The starting design is an 88-residue helical minibinder that lays its first two helices against a largely helical face of the 40S ribosomal protein S16 from land plants. All structures and outcomes described here are computed predictions, and none has been measured.

Target: MAAVLTRPTPGTVQCFGRKKTAVAVAYCKPGRGLIKVNGAPIELIRPEMLRLKAFEPILLAGRSRFKDIDMRIRVRGGGKTSQIYSIRQAIAKSLVAYYQKYVDEAAKKEVKEIFGRYDRTLLVADPRRCEPKKFGGRGARARFQKSYR

Starting design: DLKEEAKKIIKKLKYLIDLLKKAEEDSEYAEISYKIFKDHLKELKKLLKEFEEKSEEDKKEVKEMKKIAKELEKKIDKIYKEIKEKNQ

Computed backbone of the complex, before any changes:
């Protein structure tokens, strides 16, 4: 019963994505590639552009990396756009964490590099929600990435 | 900051072109990549307009970014058209 020196049997991983006040929690386990958000398949997200933004981590990493994983995502808070960005981050982080814990370090590094090259906010929380912003009238659109890094 | 955000979008556009090239056998992935590209391009155009209005000293750089965006759009349109024709 000592799992100290052995790789654990694939199980669950839990990661959080955040954008402004929106929080998404992703529960990842072995499966057949099903991704659900608040009980509904991710493919049912509307409008289409927000659905496609939520798909970005899947597009970047490829279907092969998600085909053996089921994800259940719960999202709360914020507006619809913020929720989608929190979901994006939760998906990306949970894939990296799953690979780190249950696959191998080389595969995890590859996935992490893919996400980081495209958009670093997939893996790192965006601190811009705490800054005073001229985009208060239109939100933080132009400040999706800020200098708090 | 507007300059840095525009550079990040241009980087995403270039990445999506490369991704589209790799997805030529998967027409659904190609279509998704293409649509995401167009959305980011629309965002870039809006950002460059705001950038140009706020910074007179950076007009030269804005022109260069607009030129790059046009070149990238032409490139992805050509590649996407070829992929759709090949998969029909």
């Amino acid at each position: 019963m000592a799992a100290v020196l052995t790789r654990p049997t694939p199980g669950t991983v839990q990661c959080f994505g955040r954008k402004k006040t929106a929080v998404a929690v992703a529960y990842c386990k072995p499966g057949r590639g099903l991704i659900k958000v608040n009980g509904a398949p991710i493919e049912l997200i509307r409008p289409e552009m927000l659905r496609l933004k939520a798909f970005e981590p899947i597009l970047l990493a490829g279907r092969s990396r998600f085909k053996d994983i089921d994800m259940r995502i719960r999202v709360r808070g914020g507006g619809k756009t913020s929720q989608i960005y929190s979901i994006r981050q939760a998906i990306a982080k949970s894939l990296v964490a799953y690979y780190q814990k249950y696959v191998d370090e080389a595969a995890k590094k590859e996935v992490k590099e893919i996400f980081g090259r495209y958009d670093r906010t997939l893996l790192v929380a965006d601190p811009r929600r705490c800054e005073p912003k001229k985009f208060g009238g239109r939100g933080a659109r132009a400040r999706f990435q800020k200098s708090y890094r | 900051d507007l300059k840095e955000e525009a550079k990040k979008i241009i980087k995403k556009l270039k990445y999506l072109i490369d991704l589209l090239k790799k997805a030529e056998e998967d027409s659904e992935y190609a279509e998704i990549s293409y649509k995401i590209f167009k959305d980011h391009l629309k965002e870039l155009k809006k950002l460059l307009k705001e950038f140009e209005e706020k910074s007179e000293e950076d007009k030269k750089e804005v022109k260069e970014m607009k030129k790059i965006a046009k070149e990238l759009e032409k490139k992805i349109d050509k590649i996407y058209k070829e992929i759709k024709e090949k998969n029909q």

From the binder's helix 1, Lys12, Tyr15 and Leu16 gather around the target's Tyr118, while Leu19 rests on its Leu59. From helix 2, Tyr29, Ile32 and Ile36 cover the target's Leu52 and Leu59, and His40 hydrogen-bonds to its Glu56 and Tyr118. Salt bridges surround this core, linking the binder's Glu5 to Arg128, Lys12 to Asp119, Asp26 and Glu28 to Arg63, Lys35 to Glu48, and Asp39 to Lys53. This design is the current lead until a candidate scores above it.

The first candidate, D1G + S33A + H40N, scores about level with the start. The binder's Ala33 settles against the target's Leu59, which serine only grazed, but Asn40 loses the histidine's hydrogen bonds and merely brushes the target's Lys53 and Tyr118. Position 1 makes no lasting contact either way. A gain and a loss may be cancelling, and the edits are not kept.

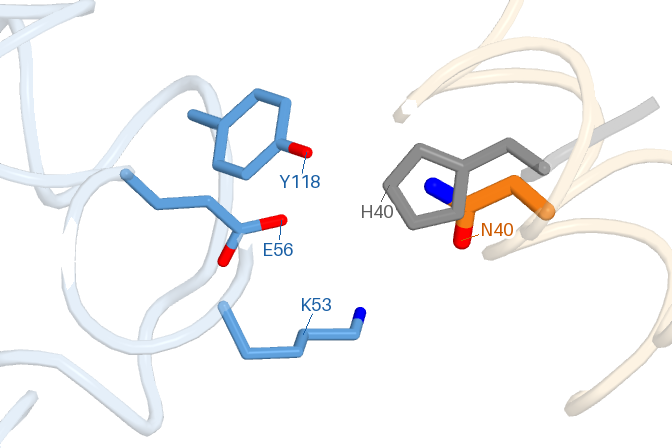
H40N near the target's Lys53, Glu56 and Tyr118, with the old side chain in gray, the new one in orange and target residues in blue. The close-ups each come from a single predicted structure, whose polar contacts are dashed; the text counts only contacts that most of the models share.

With E28S + Y29E + E43P, the modelled interface deteriorates sharply, leaving no reliable pose. The edits remove an acid paired with the target's Arg63, replace the ring covering its Leu59 with a charge, and put proline into helix 2. Any of these could be responsible.

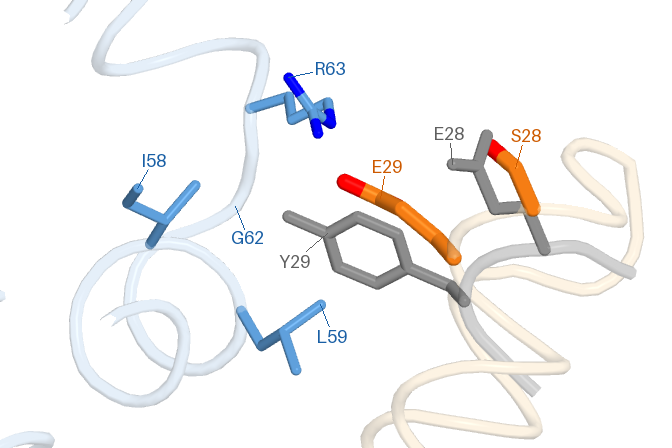
Y29E and E28S beside the target's Ile58, Leu59, Gly62 and Arg63.

E5Q + D26S + K35P is predicted to bind far worse and cannot be placed with confidence. The original side chains formed salt bridges with the target's Arg128, Arg63 and Glu48, and the replacements are all uncharged. Proline also lacks the backbone NH that a helix needs, so it may distort helix 2 where it meets the target's Leu52.

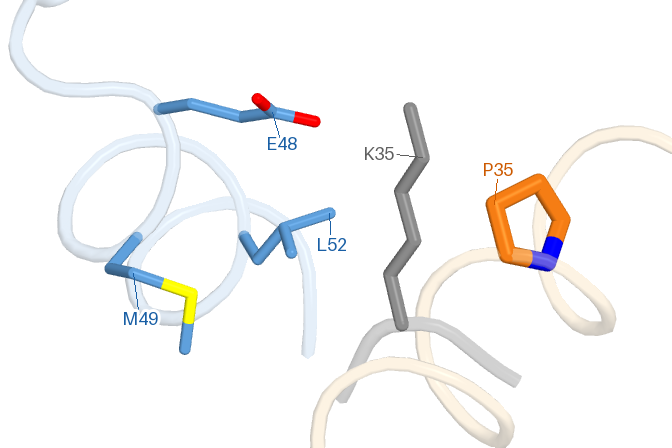
K35P with the target's Glu48, Met49 and Leu52.

K11E + K12L + I36H + E50K scores far below the current lead, with no dependable pose. The binder's Lys11 and Glu50 were only marginal contacts, so the likelier culprits are the other edits. Leucine at 12 cannot pair with the target's Asp119, and histidine at 36 brings a polar ring to its greasy Leu52.

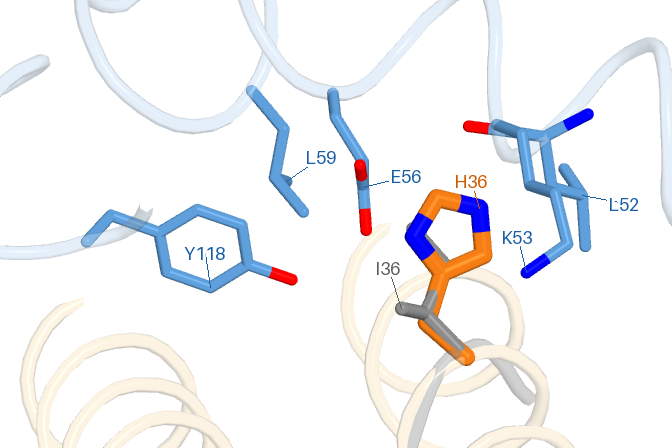
I36H, laid onto the earlier design's pose, among the target's Leu52, Lys53, Glu56, Leu59 and Tyr118.

S33R on its own is predicted to be severely damaging. The binder's Ser33 only skims the target's Leu59, yet with arginine there the complex has no convincing arrangement. Since alanine fitted in the first candidate, the likely explanation is a tight, nonpolar space with no room for a long, charged side chain.

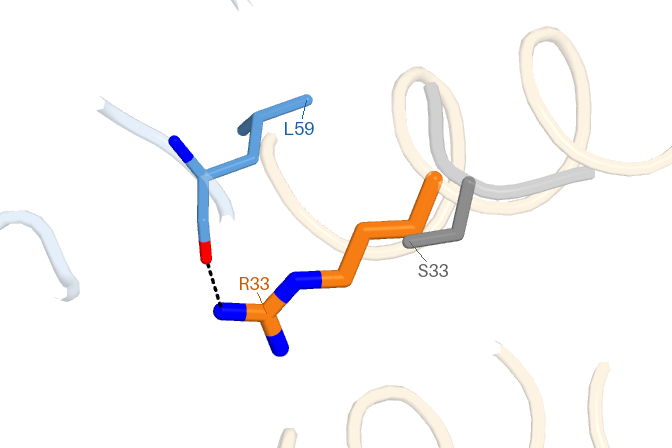
S33R next to the target's Leu59.

For D26A + E28R + D39Y + E43D, the prediction is much weaker binding and an uncertain pose. The target's Arg63 loses its acidic partners and is offered another positive charge instead. At binder position 39, a bulky ring replaces the aspartate that lay against the target's Met49 and paired with its Lys53. These effects cannot be separated.

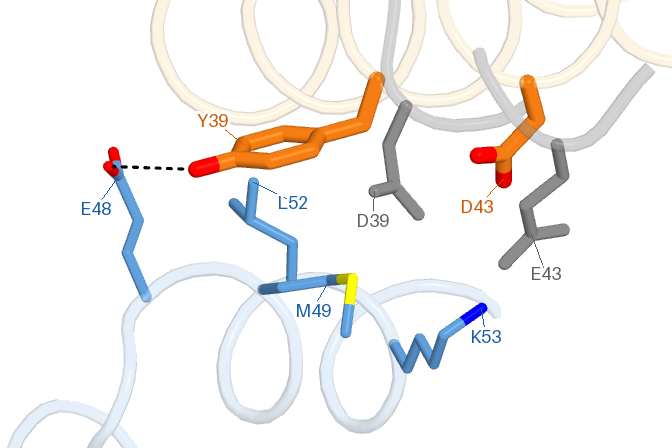
D39Y and E43D near the target's Glu48, Met49, Leu52 and Lys53.

K12V + Y15F + L19M + E28D scores well below the current lead and yields no trustworthy pose. Most of these swaps are conservative, though together they alter the contacts with the target's Leu59, Leu60, Arg63 and Tyr118. The most drastic is valine at 12, which is short, a poor helix former and unable to form a salt bridge with the target's Asp119.

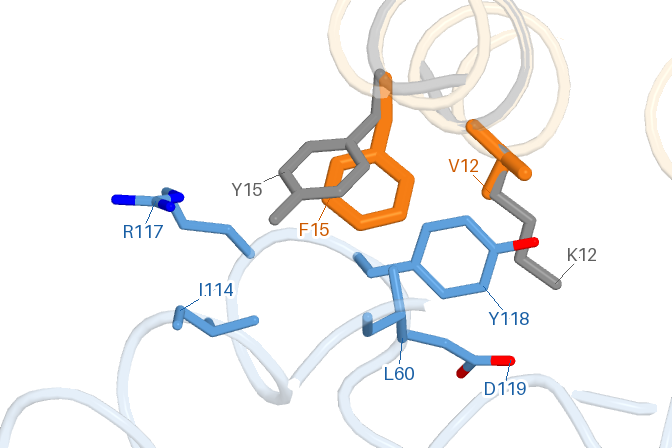
Y15F and K12V, laid onto the earlier design's pose, with the target's Leu60, Ile114, Arg117, Tyr118 and Asp119.

Y29I is predicted to weaken binding. The binder's tyrosine spanned the target's Leu59 and Arg63, whereas isoleucine touches only Arg63. A shorter side chain that branches close to the backbone seems to cover this spot less well, even though it is hydrophobic.

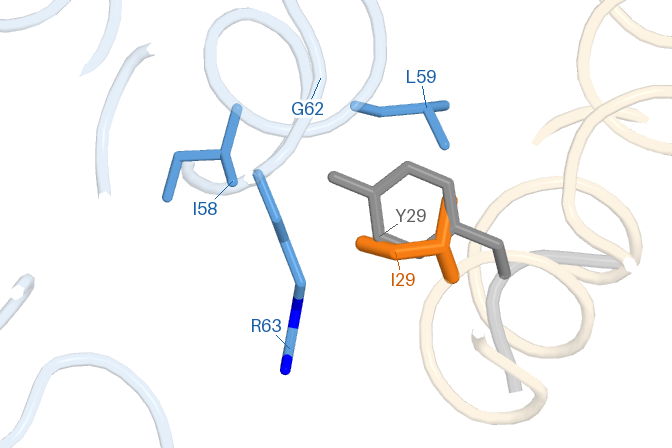
Y29I beside the target's Ile58, Leu59, Gly62 and Arg63.

The modelled interface deteriorates badly with L2W + K35N + E50F + K54Y, and the binder's placement becomes unreliable. Only position 35 had a substantial role in the interface. Asparagine there lacks the charge to pair with the target's Glu48 and has less chain to lay over its Leu52, although the new aromatic residues could also contribute.

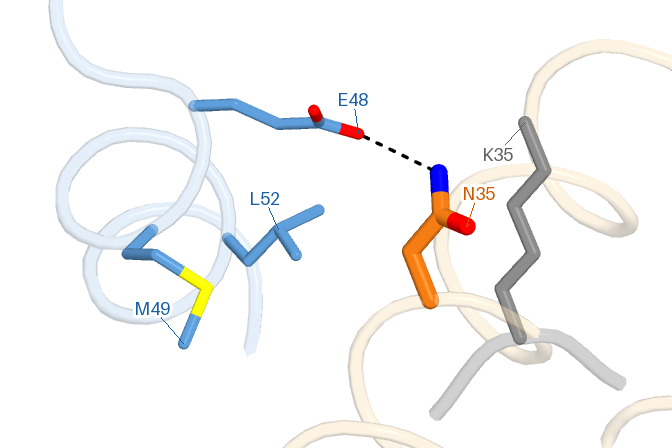
K35N with the target's Glu48, Met49 and Leu52.

E28Y + K35R + L47F is predicted to bind worse, again without a secure pose. Tyrosine at 28 gives up the charge that paired with the target's Arg63, arginine keeps the one facing its Glu48, and the binder's Leu47 had no regular target contact. No single edit can be blamed.

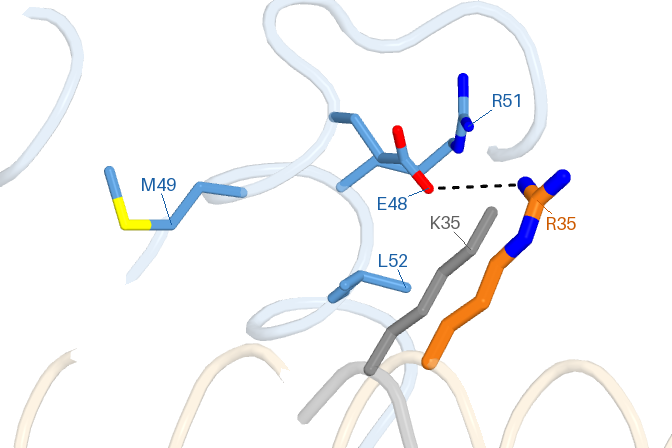
K35R near the target's Glu48, Met49, Arg51 and Leu52.

Tried alone, K35R scores below the current lead. Arginine preserves the salt bridge to the target's Glu48 but comes close to the like-charged Arg51. Both it and the binder's Ile32 also lose their packing against the target's Leu52, so in this setting the larger head group appears to cost hydrophobic contact.

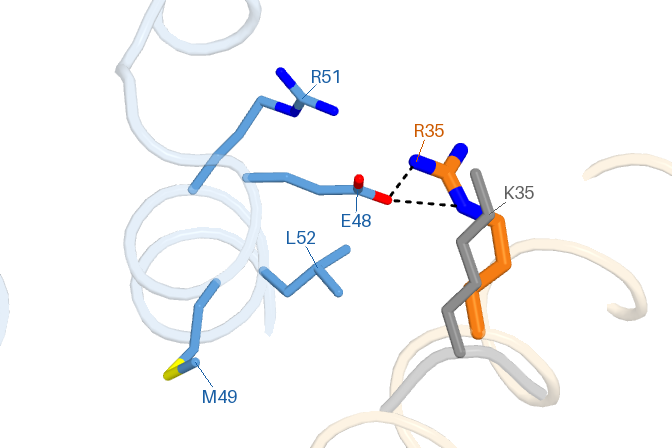
K35R and the target's Glu48, Met49, Arg51 and Leu52.

Y15I is predicted to strengthen binding, and it becomes the current lead. Tyrosine lay against the target's Leu60 and Tyr118, while isoleucine keeps Tyr118 and trades Leu60 for Arg117. The binder's Lys11 now rests on Arg117 too. The compact side chain may let helix 1 sit more snugly along this stretch of the target.

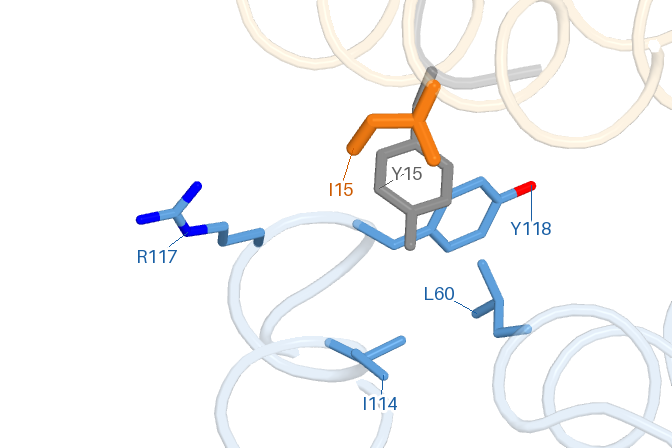
Y15I among the target's Leu60, Ile114, Arg117 and Tyr118.

K12H + L16G + E28P is predicted to be highly damaging, and no clear pose emerges. Histidine is a poor substitute for lysine opposite the target's Asp119, glycine removes a side chain that leaned on its Tyr118, and proline removes an acid facing its Arg63. Glycine and proline may also destabilize their helices.

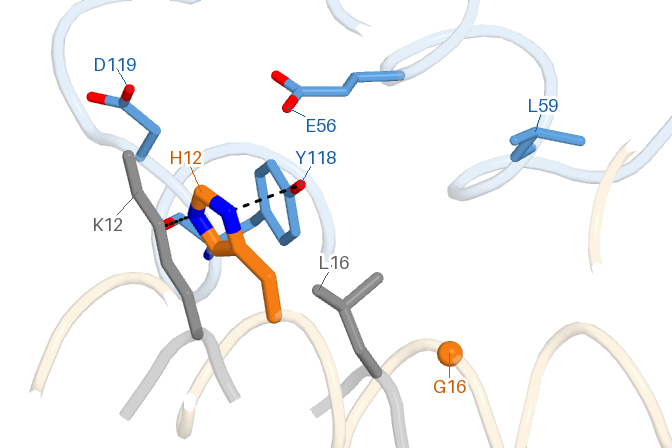
K12H and L16G with the target's Glu56, Leu59, Tyr118 and Asp119.

H40N by itself is predicted to be tolerated, with no real gain, so the current lead stays. The histidine's hydrogen bonds to the target's Glu56 and Tyr118 give way to glancing contacts, and the binder's Lys12 ends up near the target's positive Arg88. The contacts do not explain why this costs so little.

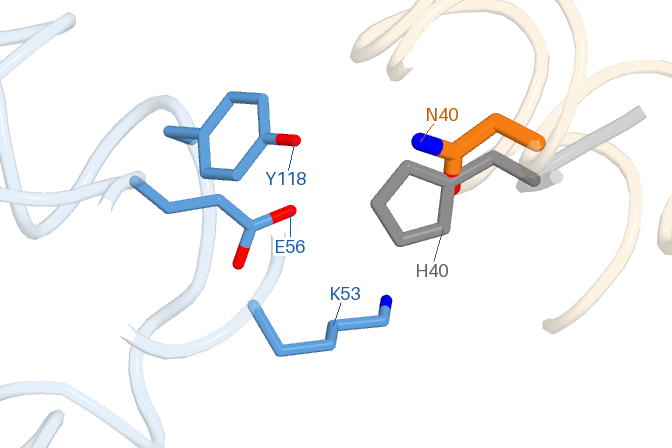
H40N beside the target's Lys53, Glu56 and Tyr118.

With K12R + Y29Q + I32L, the modelled interface improves, and all three edits carry forward. The binder's Arg12 keeps lysine's packing and its salt bridge to the target's Asp119, and adds a hydrogen bond to the backbone of Tyr118. The rest looks like a loss. Gln29 holds the target's Leu59 but lets go of Phe55 and Arg63, Leu32 holds Phe55 and Leu59 but not Leu52, and the binder's Asp26 loses its salt bridge. Arginine's extra hydrogen-bonding capacity is a plausible source of the gain, though it is never tested alone.

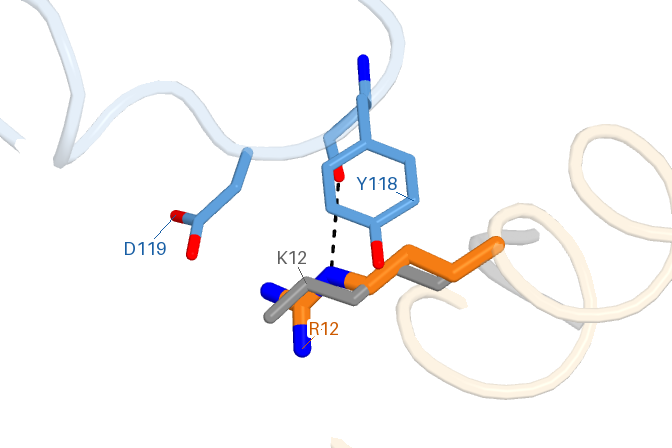
K12R with the target's Tyr118 and Asp119.

D1G + K22E + K35R + H40N scores above the current lead and replaces it. Binder positions 1 and 22 make no sustained target contact. This time Arg35 keeps both Glu48 and Leu52 on the target, though it is still near Arg51, and Asn40 retains the hydrogen bonds to Glu56 and Tyr118. Elsewhere, the binder's Gln29 slips off Leu59, its Asp39 loosens from Met49 and Lys53, and its Arg12 nears the like-charged Lys53. These contacts do not account for the gain, but they suggest that K35R and H40N behave differently depending on the surrounding sequence.

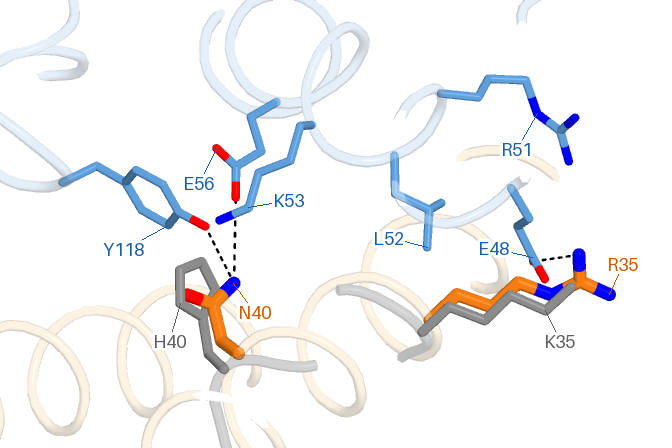
K35R and H40N with the target's Glu48, Arg51, Leu52, Lys53, Glu56 and Tyr118.

I10V + A23N + S33A + D39N is predicted to be advantageous and becomes the current lead. Where aspartate had only faint contacts, the binder's Asn39 hydrogen-bonds to the backbone of the target's Met49 and nestles against Met49 and Leu52. An amide can donate a hydrogen bond, which a carboxylate cannot. The binder's Ala33 and Ile36 now both press on the target's Leu59, Asn23 grazes it, and Val10 stays clear of the interface. The binder's Asp26 regains its bridge to Arg63, while Arg12 loses its backbone hydrogen bond. Closer packing along helix 2 may explain the result, but the credit belongs to the set.

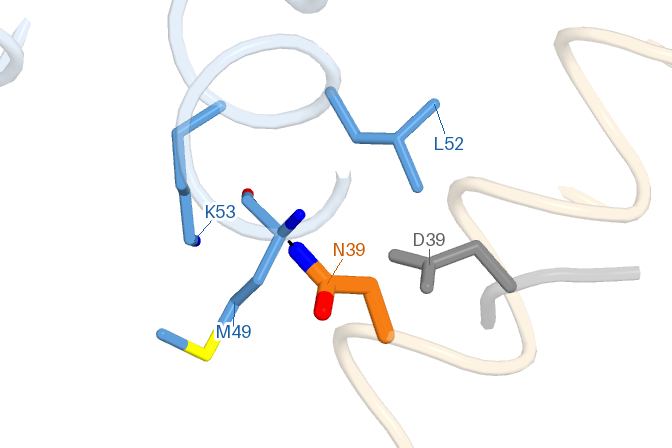
D39N beside the target's Met49, Leu52 and Lys53.

That candidate is the best overall. It has a confidently modelled interface and is predicted to bind far better than the start.

Final design: GLKEEAKKIVKRLKILIDLLKENEEDSEQAELAYRIFKNNLKELKKLLKEFEEKSEEDKKEVKEMKKIAKELEKKIDKIYKEIKEKNQ

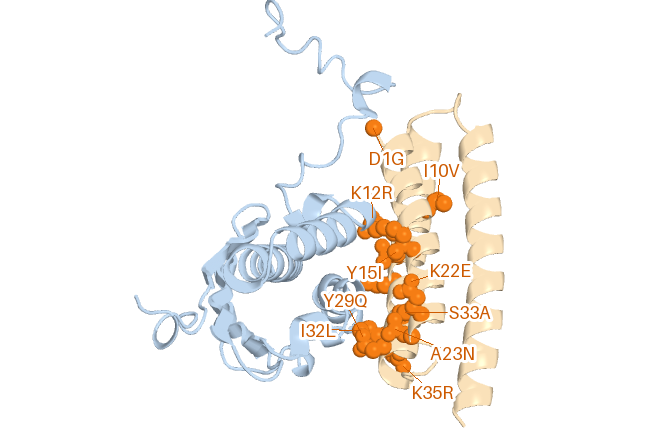
The whole final complex, with the target in pale blue, the binder in pale orange and side chains that differ from the start as orange spheres.

Against this target, the predictions favor a close-fitting hydrophobic core on unbroken helices. Aliphatic side chains at binder positions 19, 32 and 36 cover the target's Leu52, Phe55, Leu59 and Leu60, with a small residue such as alanine at 33. Isoleucine at 15 and leucine at 16 rest on the target's Tyr118, and Y15I is the only edit predicted to help on its own.

Around that core, the favored binder has a long positive side chain at 12 for the target's Asp119, another at 35 for Glu48, and acids at 26 and 28 for Arg63. Its Glu43 ends up pairing with the target's Lys53. Asparagine at 39 reaches the Met49 backbone, and histidine or asparagine at 40 can hydrogen-bond to Glu56 and Tyr118. Position 29 accommodates tyrosine or, alongside other edits, glutamine.

The predictions argue most directly against arginine at 33 and isoleucine at 29, while arginine at 35 scores below lysine alone and appears in a lead only with other changes. Candidates that put proline or glycine into the contacting helices, or remove the charge at 12, 28 or 35, all score poorly, although those edits were only tried in combination.